Nanobody variants against Xenopus dual specificity protein phosphatase 22

The target is the tyrosine-protein phosphatase domain of dual specificity protein phosphatase 22 from Xenopus laevis. The site is a largely helical surface with an adjoining strand and loops.

Target sequence: GMNKILTGLFLGNFKDARDVEQLHKNNITHILSIHDSARPMLEGMKYLCIPASDSPSQNLIQHFKDSIAFIHECRLKGEGCLVHCLAGVSRSVTLVVAYVMTVTDFGWEDSLSAVRGARTCANPNMGFQKQLEDFGKCEVH

Starting nanobody (VHH) sequence: QLQLVESGGGLVQAGGSMRLSCAASRNVEQMLMGWHRQAPGKQRELVAKILENTTKYADSVKGRFTISRDNTKNTVYLQMNSLKVEDTAVYYCAAKDLPNGNRYWGQGTQVTVSS

Computed backbone of the complex, before any changes:
């Protein structure tokens, strides 16, 4: 199932993104979908869709600011945002870690550790870890 | 506006314990809350911070200090155990609202650890 990272912020896989009962229970109104075939799937949800592969060479850092704004807008409304990819291990985790870095002023390693505390399988690929490190040097202020 | 008021400081023997409190004038549940300290002649440094259930500690206090909060009282705590003379400082409560929001500080409370 999806895991709660912060109030109004959830992380999960492709199955979680289609689980209407779980989405309703968690008051999910925003879905950030990041995978190769990302597209809106359910009516009544606000989507941000980012086509992306789970490859170390995939540029995710270009999407951090829009992803952070999308997540934060939802949380300010007191609603739930699900961030997901296919497995909920690497791509979606990377975006959520970038968000946590921004709102906590934590470094990328501490932010990933916090995310892993809620979703133990969280494991961004090495290229995404480097992009999180680079983001922390330039953008987290 | 947000006001932060620290309490609980004072004199304590090395090896002892003390709990600091930070009362906020309004709900701080979704804010990054923290404790910083400033020893004489040194720069202010992070001690601990908390957002919801996620915490971070300075290496010098890990295992000895615990940050916590009670959202029903709009209060953040710092439990300090196994105190050392090096922990002597003015301790400040801090809050940050959103990534680009304002940072707020309390007036500080003195903690003095005697040998």
């Amino acid at each position: 199932g999806m895991n709660k990272i912060l109030t109004g912020l959830f992380l999960g896989n492709f199955k979680d993104a289609r689980d209407v009962e779980q989405l309703h229970k968690n008051n999910i109104t925003h879905i950030l979908s990041i995978h190769d075939s990302a597209r809106p799937m359910l009516e009544g949800m606000k989507y941000l869709c980012i086509p992306a592969s789970d490859s170390p060479s995939q540029n995710l850092i270009q999407h951090f600011k829009d992803s952070i704004a999308f997540i934060h807008e939802c949380r300010l409304k007191g609603e739930g945002c699900l961030v997901h990819c296919l497995a909920g291990v690497s791509r979606s985790v990377t975006l959520v870690v970038a968000y946590v870095m921004t709102v906590t002023d934590f470094g990328w390693e501490d932010s990933l550790s916090a995310v892993r505390g809620a979703r133990t399988c969280a494991n961004p690929n090495m290229g995404f870890q480097k992009q999180l490190e680079d983001f922390g040097k330039c953008e987290v202020h | 506006q947000l006001q932060l008021v620290e309490s609980g400081g004072g004199l304590v023997q090395a090896g002892g314990s003390m709990r600091l409190s930070c009362a906020a004038s309004r709900n701080v549940e979704q804010m990054l809350m923290g404790w910083h300290r400033q020893a004489p002649g040194k720069q202010r440094e992070l001690v601990a911070k908390i957002l919801e259930n996620t915490t971070k500690y300075a290496d010098s206090v890990k295992g000895r200090f615990t940050i916590s909060r009670d959202n029903t009282k709009n209060t953040v705590y710092l439990q300090m155990n196994s105190l050392k003379v090096e922990d002597t400082a003015v301790y400040y409560c801090a809050a940050k609202d959103l990534p680009n929001g304002n940072r707020y500080w309390g007036q500080g409370t003195q903690v003095t650890v005697s040998s």

Structures and outcomes alike are computed rather than measured, with each effect drawn from a comparison of predicted complexes. Numbering runs sequentially along each chain. Every mutation is made in the binder, on the best design so far, called the incumbent.

1. True or false: Q30S changes predicted binding very little. True, so the starting design remains the incumbent. In CDR1, the glutamine only grazes target T7 and R75, and serine makes no lasting contact, so there is apparently little to lose.

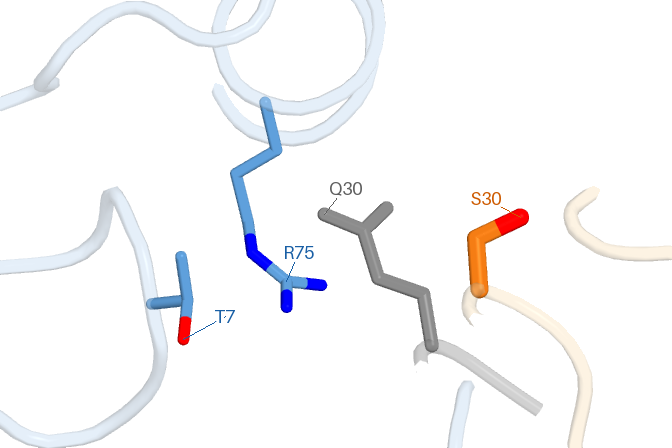
Q30S beside target T7 and R75, with the old side chain gray, the new one orange and target residues blue. In every panel, a dashed line is a polar contact in that particular model; some don't hold up in repeat predictions, and the text doesn't count them.

2. Can I order K96N without worrying about losing binding? Yes, binding should hold steady. The CDR3 lysine forms a salt bridge with target D105 that seems dispensable, although the asparagine's placement is uncertain.

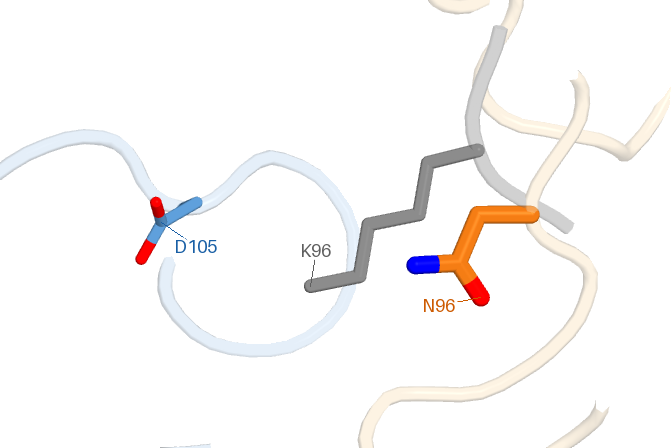
K96N beside target D105.

3. Is K56Y a predicted improvement or a regression? A slight regression. The CDR2 lysine lies against target F106 and pairs with target D110. Losing its positive charge may be the cost, but the tyrosine cannot be placed reliably.

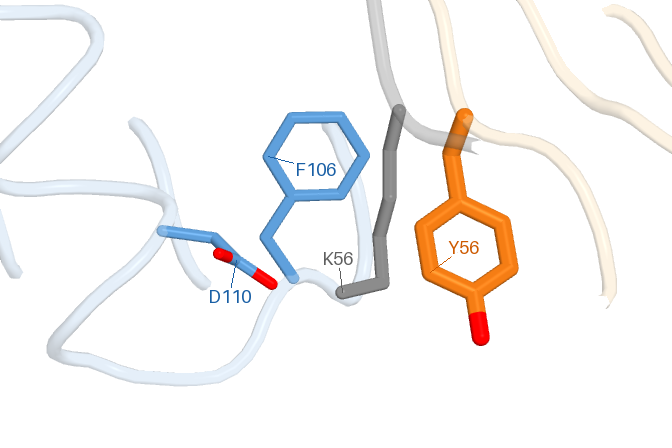
K56Y with target F106 and D110.

4. Which way does T54M shift predicted affinity? Sharply upward, and this variant becomes the incumbent. In CDR2, threonine touches target F106 and A114; methionine keeps both and also reaches target L6 and V100. A longer, flexible, nonpolar side chain probably fills this hydrophobic patch better.

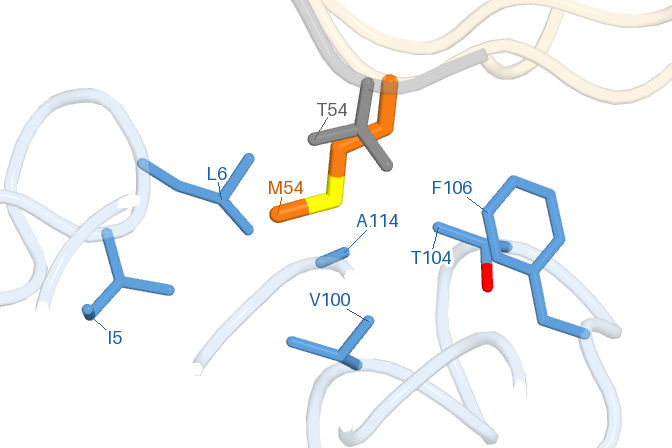
T54M among target L6, V100, F106 and A114.

5. True or false: compared with the incumbent, M54L hardly alters predicted binding. True, and methionine stays. Leucine loses target V100 but keeps L6, F106 and A114, which suggests that reaching V100 is not essential.

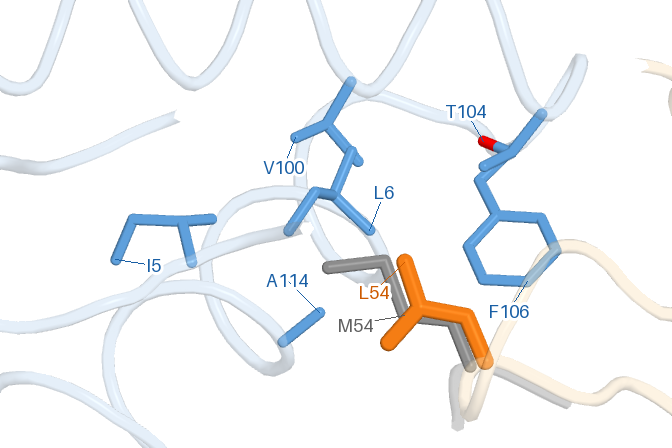
M54L among target L6, V100, F106 and A114.

6. Can I order L98Y and expect to keep binding? Yes, binding should improve, and the mutation is carried forward. The CDR3 leucine touches target V103 and hydrogen-bonds through its backbone to target H72. Tyrosine lacks that bond but rests against target I68, H72, T102 and V103, so its broad ring plausibly helps by covering more surface.

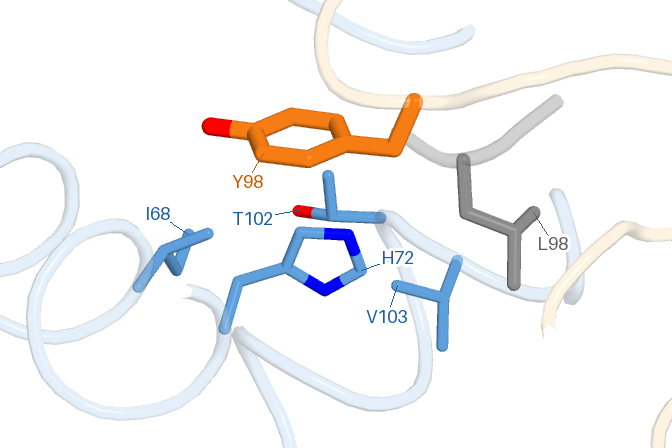
L98Y with target I68, H72, T102 and V103.

7. In predicted binding, is Q30M a step forward or back? Forward, and it joins the incumbent. By now the glutamine hydrogen-bonds to the backbone of target R75. Methionine instead lies against target R75 and L76, suggesting that nonpolar packing is worth more here than that bond.

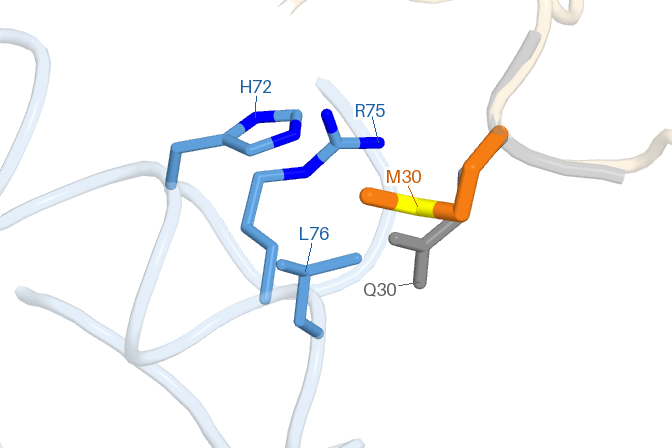
Q30M near target H72, R75 and L76.

8. In which direction does E52H move affinity? Downward, the prediction says. The CDR2 glutamate touches target L6 and T7, hydrogen-bonds to the side chain and backbone of T7, and forms a salt bridge with target R75. Histidine keeps the packing and the side-chain bond only, so its ring seems a poor substitute for a carboxylate.

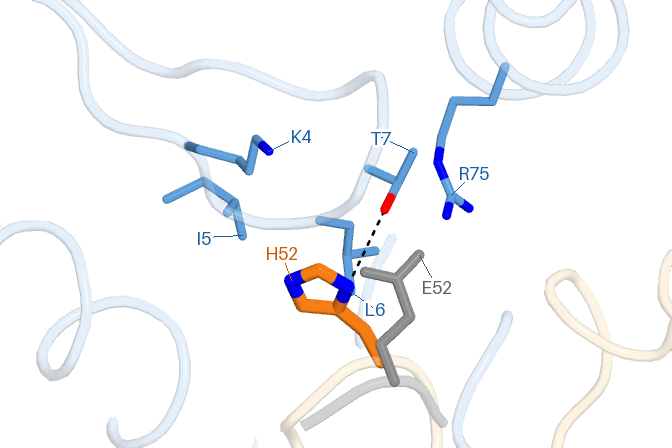
E52H near target L6, T7 and R75.

9. True or false: M54I makes little difference to predicted binding. False; it deteriorates. Isoleucine keeps target L6, F106 and A114 and loses V100, but so does the tolerated leucine. Branching next to the backbone, which threonine shares, may fit poorly here. Binder K49 also loses its hydrogen bond to the backbone of target D105.

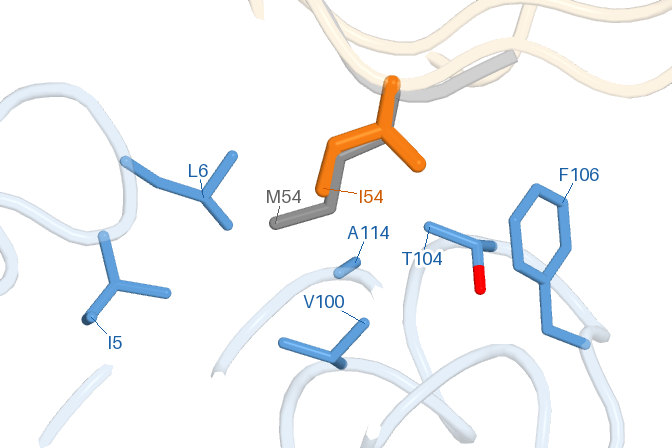
M54I among target L6, V100, F106 and A114.

10. Is P99A safe to order? Yes, binding should stay level, and the incumbent stands. Proline and alanine both merely brush target H72 from CDR3. Binder R103 loses its salt bridge with target D105 at no evident cost.

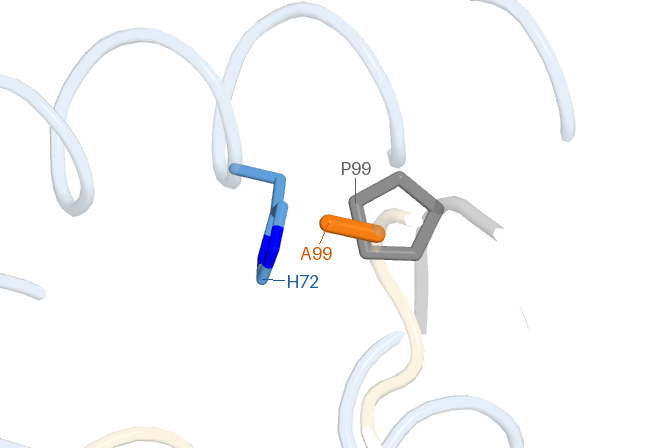
P99A beside target H72.

11. Is L32Q expected to improve on the incumbent or fall behind it? It falls behind. The CDR1 leucine sits against target T104 and D105. Glutamine hydrogen-bonds to D105 and the T104 backbone, while binder K49 loses its own bond to that backbone. The new bonds may not repay that loss and the cost of burying a polar group.

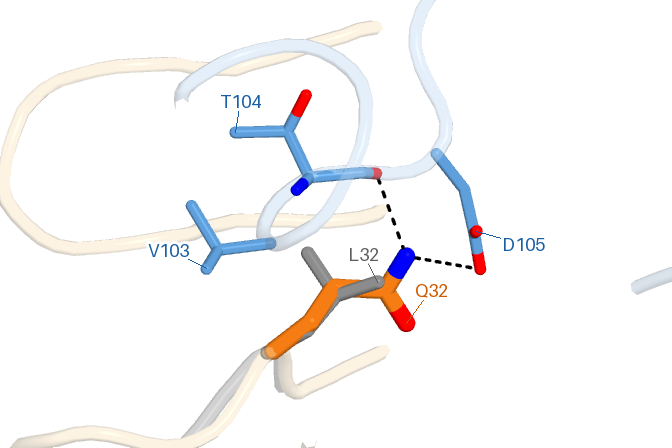
L32Q with target V103, T104 and D105.

12. Which way does K96N shift affinity in the present incumbent? Neither way; affinity is likely unchanged, and lysine stays. Asparagine gives up the salt bridge to target D105 and finds no stable contact. Binder R103 also lets go of D105, but binder K49 now pairs with it, perhaps compensating.

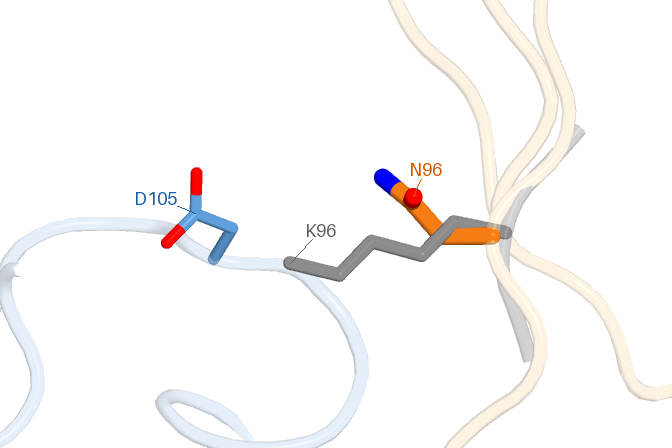
K96N beside target D105.

13. True or false: E52D leaves predicted binding much as it is. True, and glutamate is retained. Aspartate loses the salt bridge to target R75 but keeps the packing on target L6 and T7 and both hydrogen bonds to T7. Set beside histidine, this suggests that the bond to the T7 backbone matters more than the salt bridge.

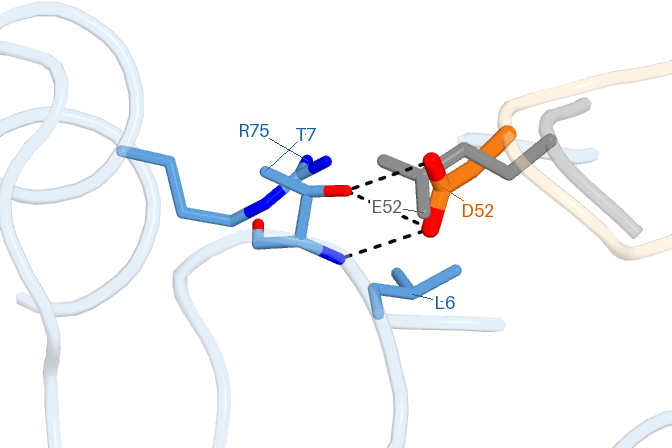
E52D with target L6, T7 and R75.

14. Can I order K49N without risking binding? Not quite; binding likely drops slightly. The CDR2 lysine hydrogen-bonds to the backbone of target T104 and D105 and leans on target F106. Asparagine only skims T104 and F106, and is probably too short to make those bonds.

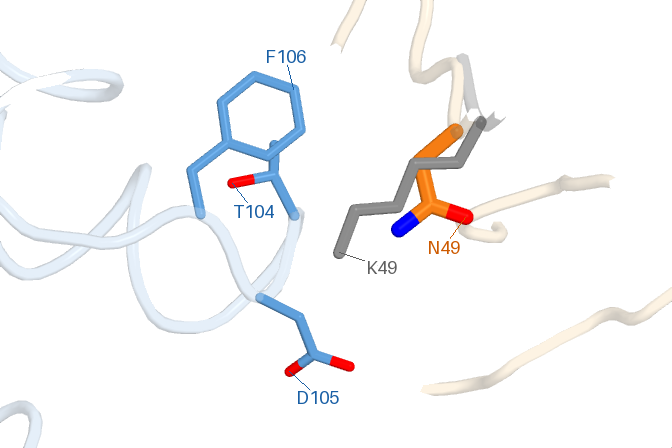
K49N with target T104, D105 and F106.

15. Is the reversion Y98L a predicted improvement or a regression? A regression, in agreement with variant 6. Leucine keeps target T102 and V103, and its backbone again bonds to target H72. It gives up the ring's packing against target I68 and H72, which likely explains the drop.

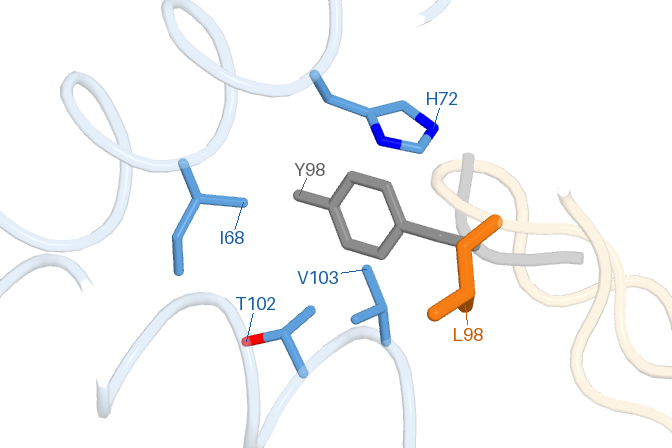
Y98L with target I68, H72, T102 and V103.

16. With binder M30 and Y98 now in place, does M54L move predicted affinity up or down? Neither, so methionine again stays. Leucine once more holds target L6, F106 and A114 without V100, which appears to be enough in both backgrounds.

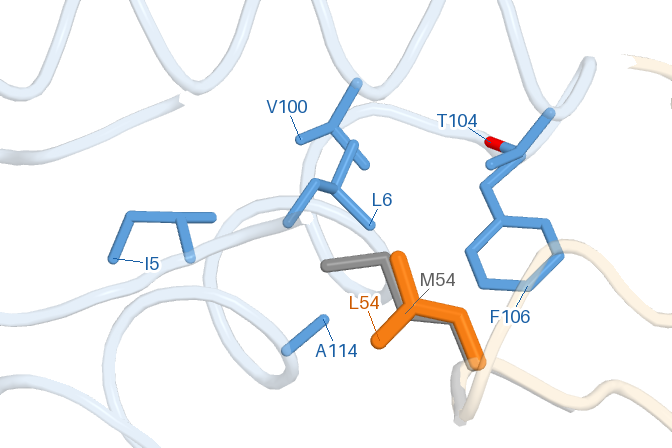
M54L among target L6, V100, F106 and A114.

17. True or false: L32E changes predicted binding very little. False; it deteriorates greatly. Glutamate still touches target T104, but puts a negative charge close to target D105, where leucine offers neutral packing. Repulsion is the likely reason it fares worse than glutamine. Binder K49 also loses its bond to the D105 backbone.

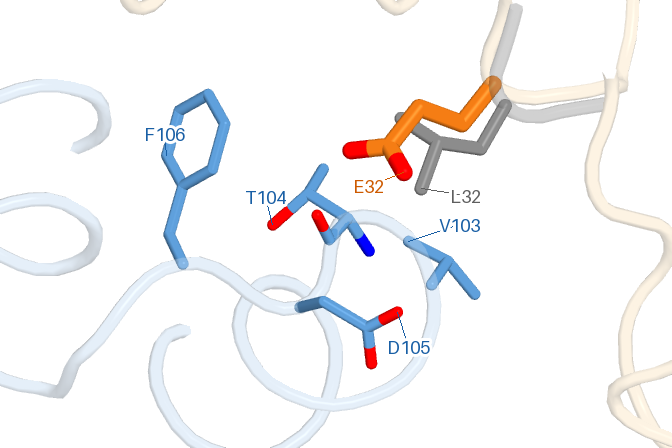
L32E near target T104, D105 and F106.

18. Can I order M30L with no loss of binding? No, a slight loss is expected. Leucine touches target R75 and L76 just as methionine does. Binder R103 loses its salt bridge to target D105, but that also happens in neutral variants, so the contacts leave this result unexplained.

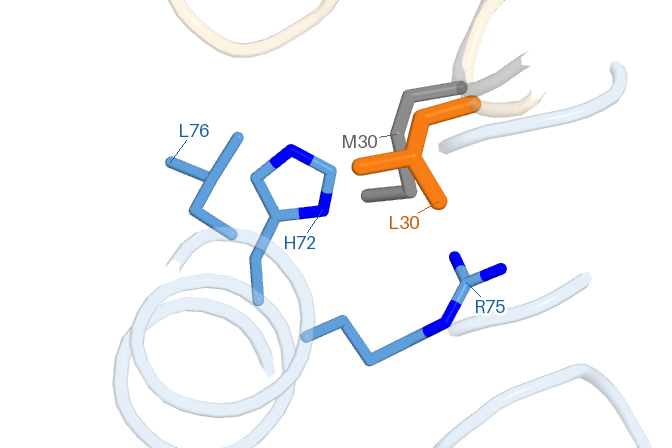
M30L near target H72, R75 and L76.

19. For predicted binding, is K96H an improvement or a regression? A regression. Histidine trades the salt bridge with target D105 for packing and a hydrogen bond with target H141. Asparagine sheds the same bridge harmlessly, so the likelier cause lies with binder Y98, which here also engages H141 and leaves target I68 and H72.

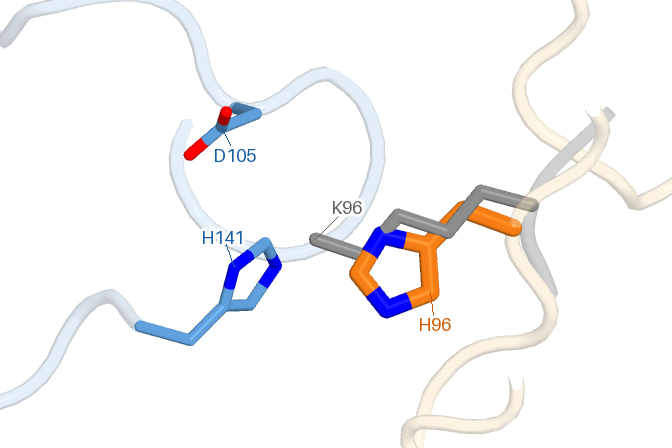
K96H with target D105 and H141.

The best design carries Q30M, T54M and L98Y. It is predicted to bind far better than the start, and its interface is modelled with confidence.

Final sequence: QLQLVESGGGLVQAGGSMRLSCAASRNVEMMLMGWHRQAPGKQRELVAKILENMTKYADSVKGRFTISRDNTKNTVYLQMNSLKVEDTAVYYCAAKDYPNGNRYWGQGTQVTVSS

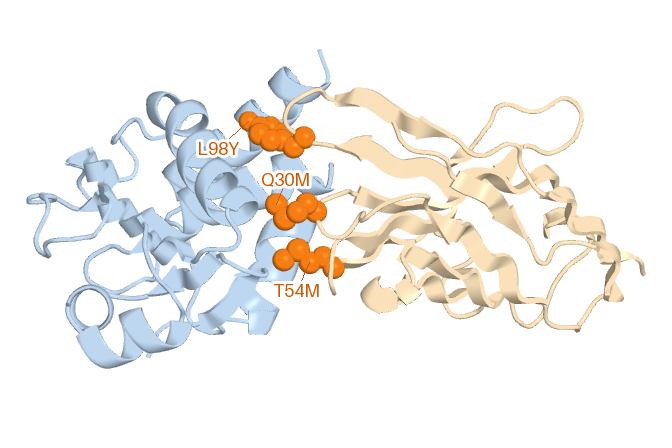
The final complex, with the target pale blue, the binder pale orange and side chains that differ from the start as orange spheres.

Against this target, the predictions favor broad nonpolar packing at three binder positions. Position 54 gives the largest gain, with methionine or leucine against target L6, F106 and A114. Position 98 prefers tyrosine across target I68, H72, T102 and V103, and position 30 prefers methionine against target R75 and L76.

Around these, the predictions favor leucine at binder position 32 and an acidic residue at 52 that hydrogen-bonds to target T7. More mildly, they favor lysines at binder positions 49 and 56, reaching the target's T104–D105 backbone and D110 respectively. Binder position 96 tolerates asparagine, and 99 tolerates alanine. The binder residues they count against most are threonine or isoleucine at 54, histidine at 52 or 96, and glutamine or, above all, glutamate at 32, next to target D105.